# Fitting a minibinder to a bacterial GIY-YIG domain

How do you grip a surface made largely of polar loops and charged side chains? Water already serves those groups well, so a binder has to replace the hydrogen bonds it displaces and find what nonpolar surface it can. That was the problem posed by this site on a bacterial GIY-YIG domain-containing protein.

The target sequence: MVIGTHKVTLPPSMLQRGFWLYAWRVIAPDVQELVYVGRTGDNSSPNASPAYIRMGQHLGSAETQNALRKHLVNRGIPPETCQSFDLVAHGPIYPEVEKPENFSHEDQLLRKQLMEKHIPLRDIVGAMEKQLAEDLGKAGYTLLNTVKWRHKVDPELWKPIRAAFAEHFPRLKEVVDVR

The starting minibinder, three helices in 76 residues: DREYRRAQREFRRADRAAFRTYRRRGYRAGLRVFRRRKREAERRGVHADDDRFNQMFDEAMEYLEWLGKVRERQRR

Folding the sequences together gives this model.
């Protein structure tokens, strides 16, 4: 048993609520590089949580409920044997939909109005989540997950975001971007 | 897909029950319904890849809490 003191530093900007796009980089015990792609702001409410909340969820011990741990275990890689976990998070691409301080609407109508604003933003970011996963795969990274989405990315929105991820996943620079 | 759709159905049932209880007894009671329904679904093996099941509940409960707190302020 090894007891240790461990430090994690979190930039305050990662506390911002909204639609985030992120990728995990995992270094397996055999030094293989594995990648997992995700986003925030996908659910049945008008809320969009910061990316840092996904850190605890993705690596938690509840195997049926943590996708990153689940994918590693399914490959025969206990997460505790990995050399490192890096989270590269970009955002918020859009802020969480603003909620009024005062309103007279029925609760159901209010929720419907907020969701009408939330869904289009979620769909935009979902398209970029899919495109990030596809581009990382084309660049030769090994993806732990498959991202399915029916909407196509807007190339003008995607271009600068892709460039930001390329600073941390340099093989992306070798892949032709969408037009 | 099939597991995601099952998780969505369980979430929608929980959401309806929680908001019904919220309207009668306030948001804290609604949050208790969310927690109970989530636990019950988990015991039946309901889950979804990529933590979507947890995300659905967490974000809906945050929303209900916000809404309930605003309504409490409005009564003053």

Every structure and binding effect here was computed rather than measured, so however plausible they sound, they remain predictions. Each candidate carried one binder mutation and was compared with the current lead, initially the starting design.

## 1. Glu59 to Ile

If I had to sum up the prediction for Glu59 to Ile, it'd be "far worse." In helix 3, the glutamate had hydrogen-bonded to the target's Ser45, Asn47 and Ser49 and formed a salt bridge with its Arg54. Isoleucine has no polar side-chain atoms, which probably explains why no reliable complex emerged.

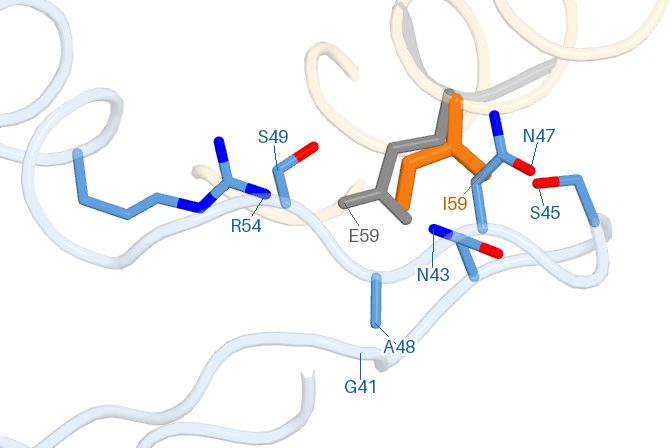
Glu59 to Ile laid onto the earlier pose, with the old side chain gray, the new one orange and target residues, including Asn47, Ser49 and Arg54, blue. Throughout, dashed lines are the polar contacts of just the one model drawn; the discussion ignores those that don't recur across predictions.

## 2. Phe11 to Glu

For the Phe11 to Glu variant, we'd expect much weaker binding than the current lead's. The helix 1 ring had rested against the target's Ser44; with glutamate, the binder could not be placed convincingly. Burying a charge there may have been too costly.

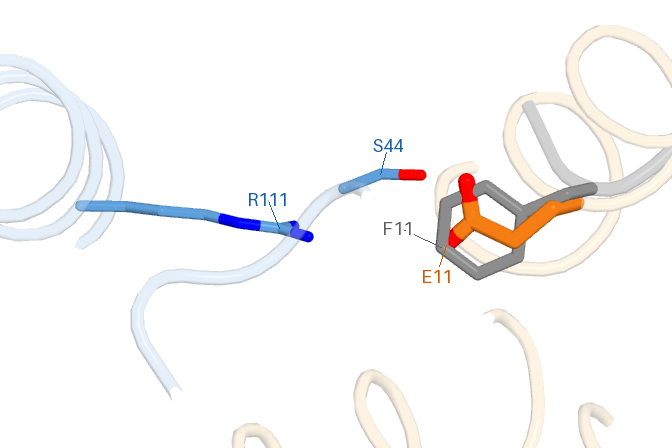
Phe11 to Glu laid onto the earlier pose, near target Ser44 and Arg111.

## 3. Glu42 to Gln

The binder with Glu42 to Gln was a weaker predicted hit. This helix 2 residue lost its hydrogen bond to the target's Gln65, and binder salt bridges to target Lys70 and Glu129 disappeared too. Since the shape hardly changed, the missing charge was a likely cause.

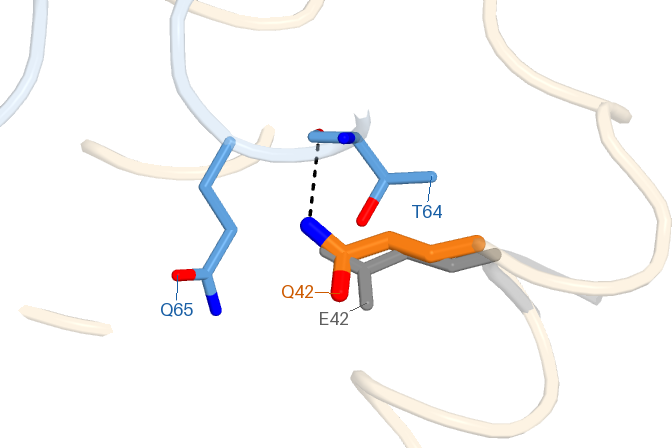
Glu42 to Gln near target Thr64 and Gln65, with the old binder laid onto the new pose.

## 4. Tyr63 to Thr

My verdict on Tyr63 to Thr, as modelled, would be "much worse." From helix 3, tyrosine had nestled against the target's Pro46, Lys99, Arg111 and Leu114. Threonine only grazed target Asn47, and the binder docked differently, suggesting that the large ring had anchored it.

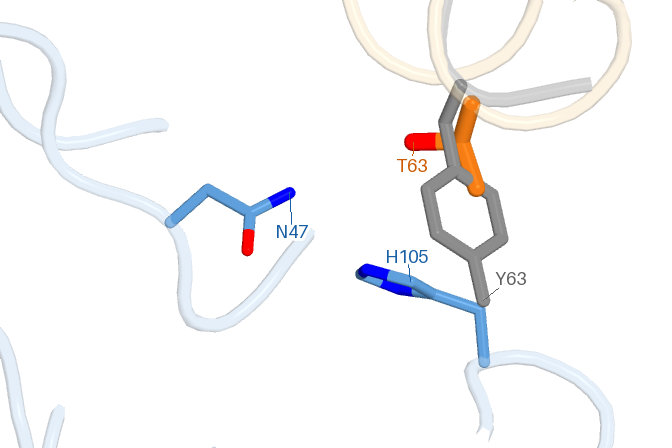
Tyr63 to Thr near target Asn47 and His105, with the old binder laid onto the new pose.

## 5. Asp50 to Ser

With Asp50 to Ser, we'd expect stronger binding, and this candidate became the current lead. The loop aspartate had leaned on the target's Ala67, whereas serine kept no lasting contact. Binder Glu42 and Asn54, however, both engaged target Thr64. Perhaps removing a charge from an acidic loop let its surroundings settle.

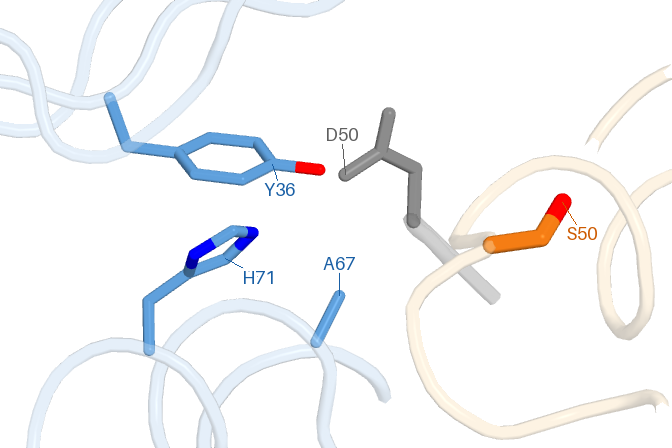
Asp50 to Ser, with target Tyr36, Ala67 and His71.

## 6. Val70 to Leu

Adding Val70 to Leu gave a stronger predicted hit, and it was carried forward too. In helix 3, valine had lain against the target's Phe103; leucine instead brushed Pro100, Glu101, Asn102 and Leu110. Binder Ser50, Asn54 and Arg71 gained hydrogen bonds to target backbone, although Glu59 lost its salt bridge. The benefit may have come from that resettling.

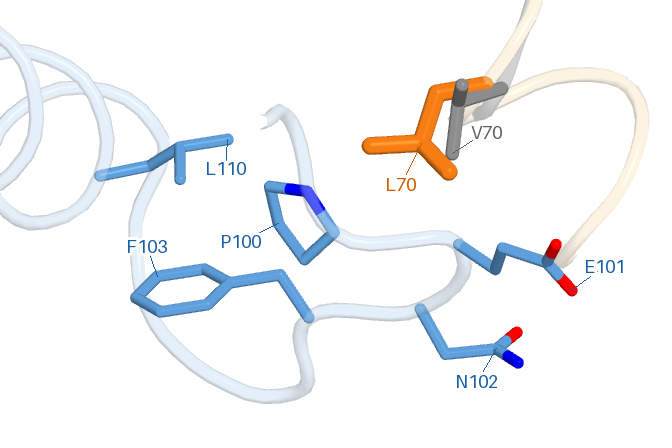
Val70 to Leu, with target Pro100, Glu101, Asn102, Phe103 and Leu110.

## 7. Glu42 to His

In a word, the prediction for Glu42 to His was "worse." Histidine traded the hydrogen bond with target Gln65 for one with Glu63, while binder Asn54 and Asp58 each lost a hydrogen bond. Like glutamine, it removed a negative charge that this position seemed to prefer.

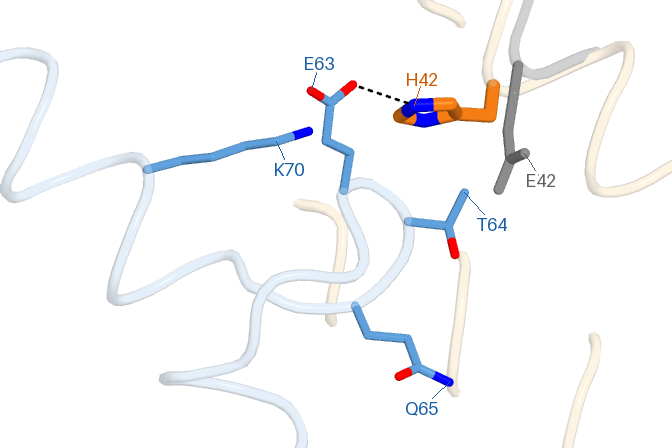
Glu42 to His, with target Glu63, Thr64 and Gln65.

## 8. Arg52 to Lys

For Arg52 to Lys, we'd expect binding on par with the current lead's, so the lead stayed. At the start of helix 3, lysine preserved both the salt bridge to the target's Glu129 and the packing against its Arg39. Either long, positive side chain apparently served.

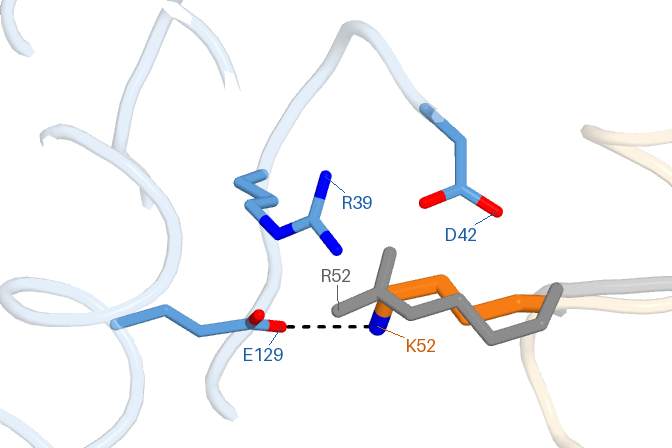
Arg52 to Lys, with target Arg39, Asp42 and Glu129.

## 9. Phe11 to Val

The binder with Phe11 to Val was a stronger predicted hit and took over as the current lead. Valine only skimmed the target's Ser44, but further along helix 1, Tyr4 gained contacts with target Asp42 and Arg122, and Gln8 with Asn43. A smaller group may have let the helix settle without the charge that glutamate had brought.

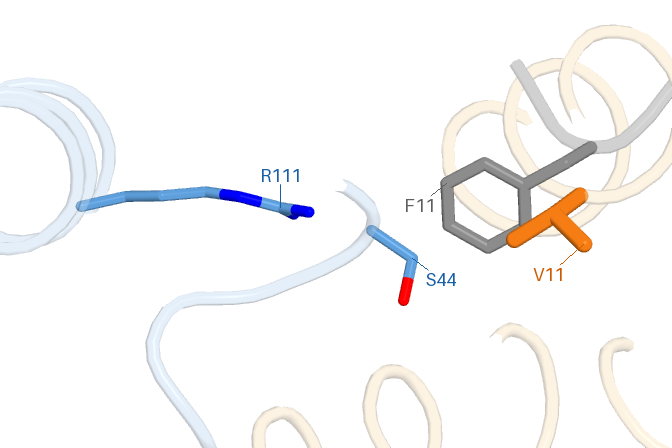
Phe11 to Val, with target Ser44 and Arg111.

## 10. Ala48 to Pro

I'd sum up the computed effect of Ala48 to Pro as "worse." The loop alanine's backbone had hydrogen-bonded to the target's Lys70. Proline lost that bond, and binder Asp51, Arg52 and Asn54 each lost one too. Its ring restricts the backbone and may have bent the loop out of register.

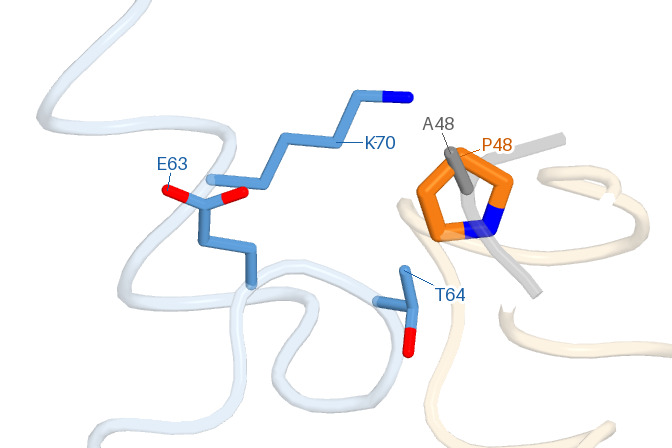
Ala48 to Pro, with target Glu63, Thr64 and Lys70.

## 11. Trp66 to Glu

For Trp66 to Glu, we'd expect binding far below the current lead's. The helix 3 tryptophan had covered the target's Lys99, Pro100 and Leu110. Glutamate made a salt bridge with that lysine and a hydrogen bond to target Asn47, but these apparently could not replace broad nonpolar packing.

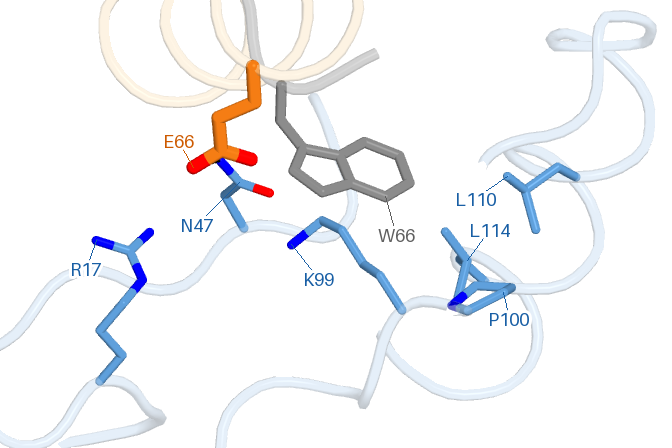
Trp66 to Glu, with target Asn47, Lys99, Pro100 and Leu110.

## 12. Gln55 to Phe

Gln55 to Phe gave a comparable predicted hit and was not kept. This helix 3 position surrendered a hydrogen bond to the backbone of target Arg39 and extended its packing from Arg54 to Gln57 and His58. The two effects plausibly cancelled.

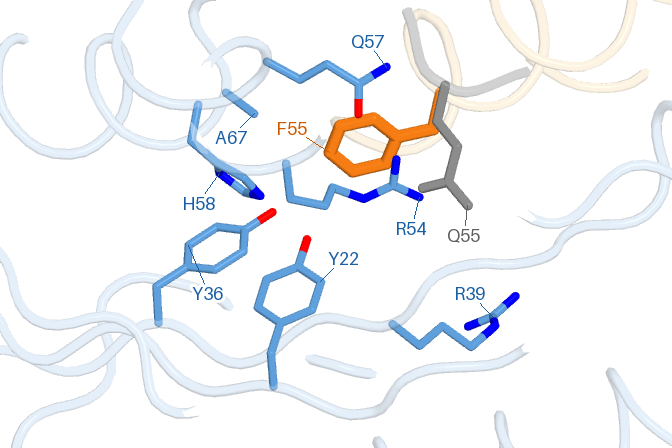
Gln55 to Phe, with target Arg39, Arg54, Gln57 and His58.

## 13. Gln74 to Phe

The short version for Gln74 to Phe was "far worse," by prediction. Near the end of helix 3, glutamine had hydrogen-bonded to the backbone of target Phe103. The new ring packed against that residue instead, but the binder shifted and its distant Tyr4 and Gln8 lost contacts. The hydrogen bond may have held the helix in place.

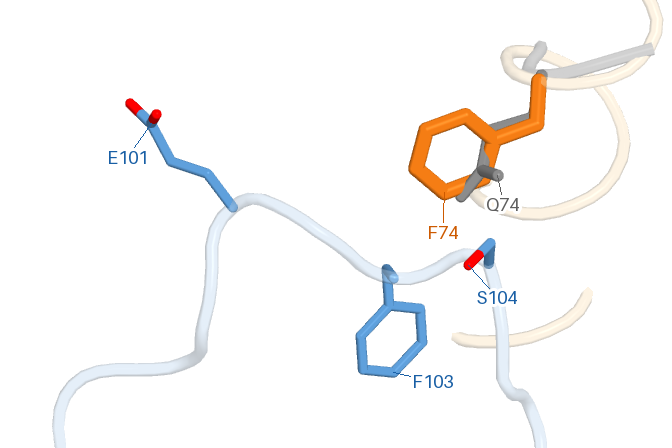
Gln74 to Phe near target Glu101 and Phe103, with the old binder laid onto the new pose.

## 14. His47 to Asn

With His47 to Asn, we'd expect binding to match the current lead's, and histidine stayed. It had rested on the target's Thr64, while asparagine lightly touched Thr64 and Lys70. Nothing else changed, so this loop side chain probably contributed little.

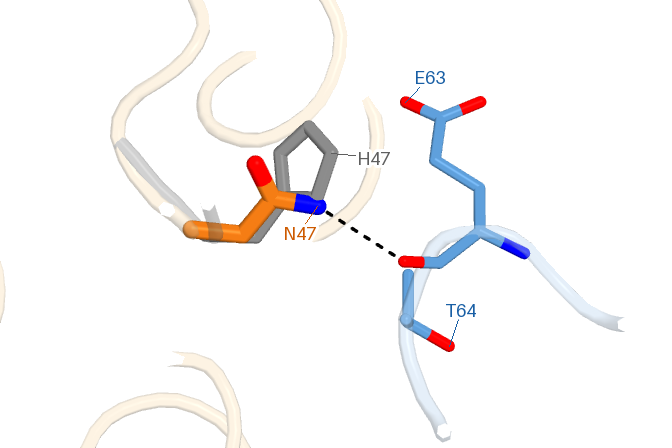
His47 to Asn, with target Glu63 and Thr64.

## 15. Arg52 to Tyr

The binder with Arg52 to Tyr was a far weaker predicted hit. In the current lead, arginine bridged the target's Asp42 and Glu129 and hydrogen-bonded to its Arg39 backbone. Tyrosine reached the backbone of target Lys148 instead, and the binder moved. Given lysine's result, positive charge looked like the missing ingredient.

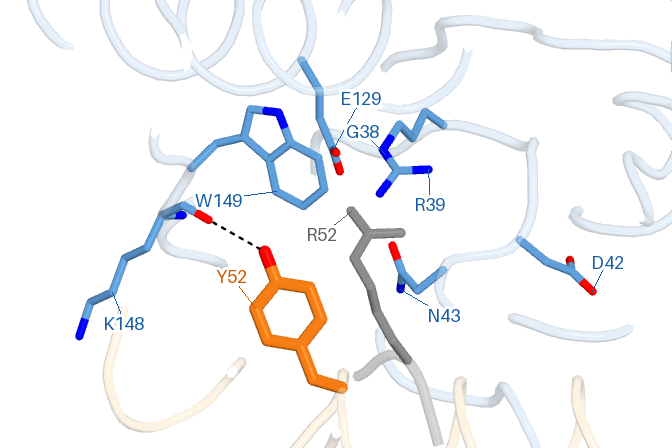
Arg52 to Tyr, with target Arg39, Asp42, Glu129 and Lys148.

## 16. Asn54 to Arg

If I had to label the prediction for Asn54 to Arg, it'd be "much worse." Early in helix 3, asparagine had hydrogen-bonded to the backbone of target Thr64. Arginine yielded no trustworthy arrangement, perhaps because it was too long for the space.

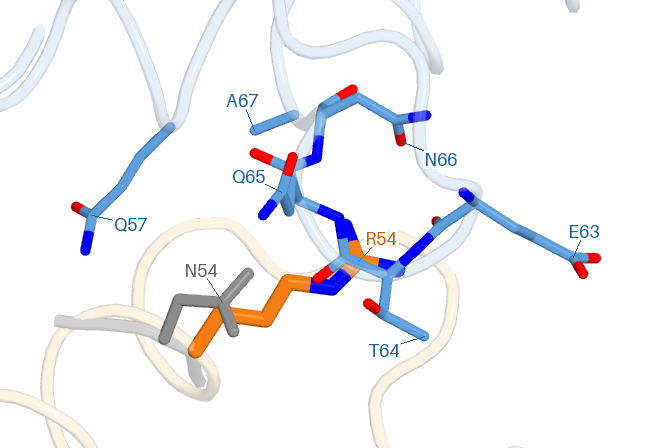
Asn54 to Arg laid onto the earlier pose, near target Gln57, Thr64 and Gln65.

## 17. Asn54 to Gln

For Asn54 to Gln, we'd expect weaker binding than the current lead's. Glutamine kept the amide but lost the bond to target Thr64, merely grazing Gln65. Even one extra carbon seemed to misplace the group, consistent with arginine's larger penalty.

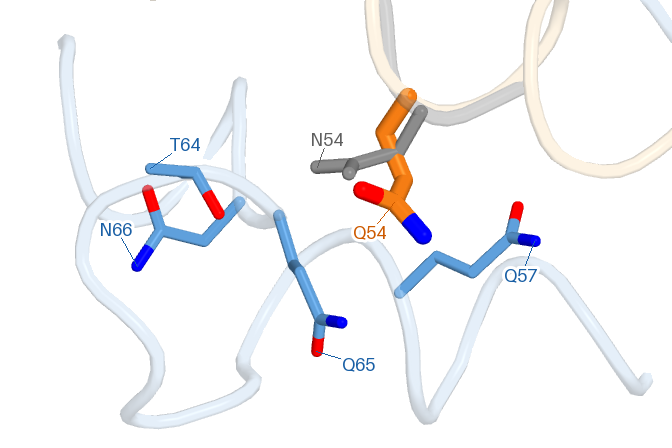
Asn54 to Gln, with target Gln57, Thr64 and Gln65.

## 18. Glu59 to Leu

Glu59 to Leu made a much weaker predicted hit. Here the glutamate had hydrogen-bonded to the backbones of target Gly41, Asp42 and Ser49. Leucine, like isoleucine, produced no credible complex, presumably because it left that loop's polar groups without a partner.

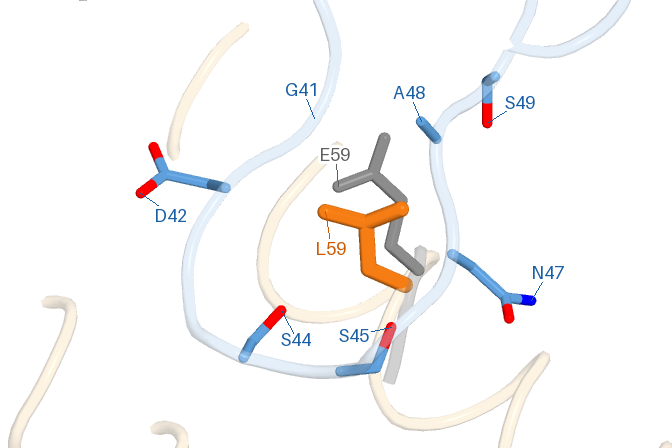
Glu59 to Leu laid onto the earlier pose, near target Gly41, Asp42, Asn47 and Ser49.

## What this target wants

The best design combined Asp50 to Ser, Val70 to Leu and Phe11 to Val. It was predicted to bind far better than the start, with a confidently modelled interface.

Its sequence: DREYRRAQREVRRADRAAFRTYRRRGYRAGLRVFRRRKREAERRGVHADSDRFNQMFDEAMEYLEWLGKLRERQRR

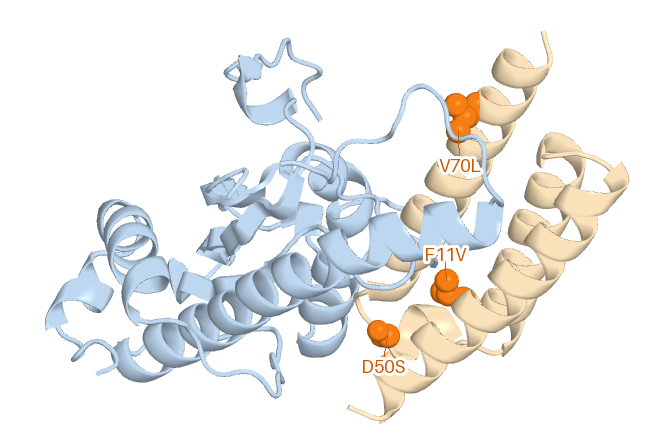
The final complex, with the target pale blue, the binder pale orange and side chains that differ from the start as orange spheres.

The predictions favored an interface carried by the binder's helix 3. They wanted glutamate at 59 for the target's Gly41 to Ser49 loop, and a positive side chain at 52 facing its Glu129. Large aromatics at 63 and 66 covered the patch around the target's Pro46, Pro100, Leu110 and Leu114, while asparagine at 54 and glutamine at 74 reached target backbone.

Around that core, the predictions favored valine at binder position 11, glutamate at 42, serine at 50 and leucine at 70, and tolerated the swaps tried at 47 and 55. They argued against proline at 48, glutamate at 11 or 66, a small residue at 63, anything longer at 54, and trading the polar groups at 52, 59 or 74 for greasy or aromatic ones.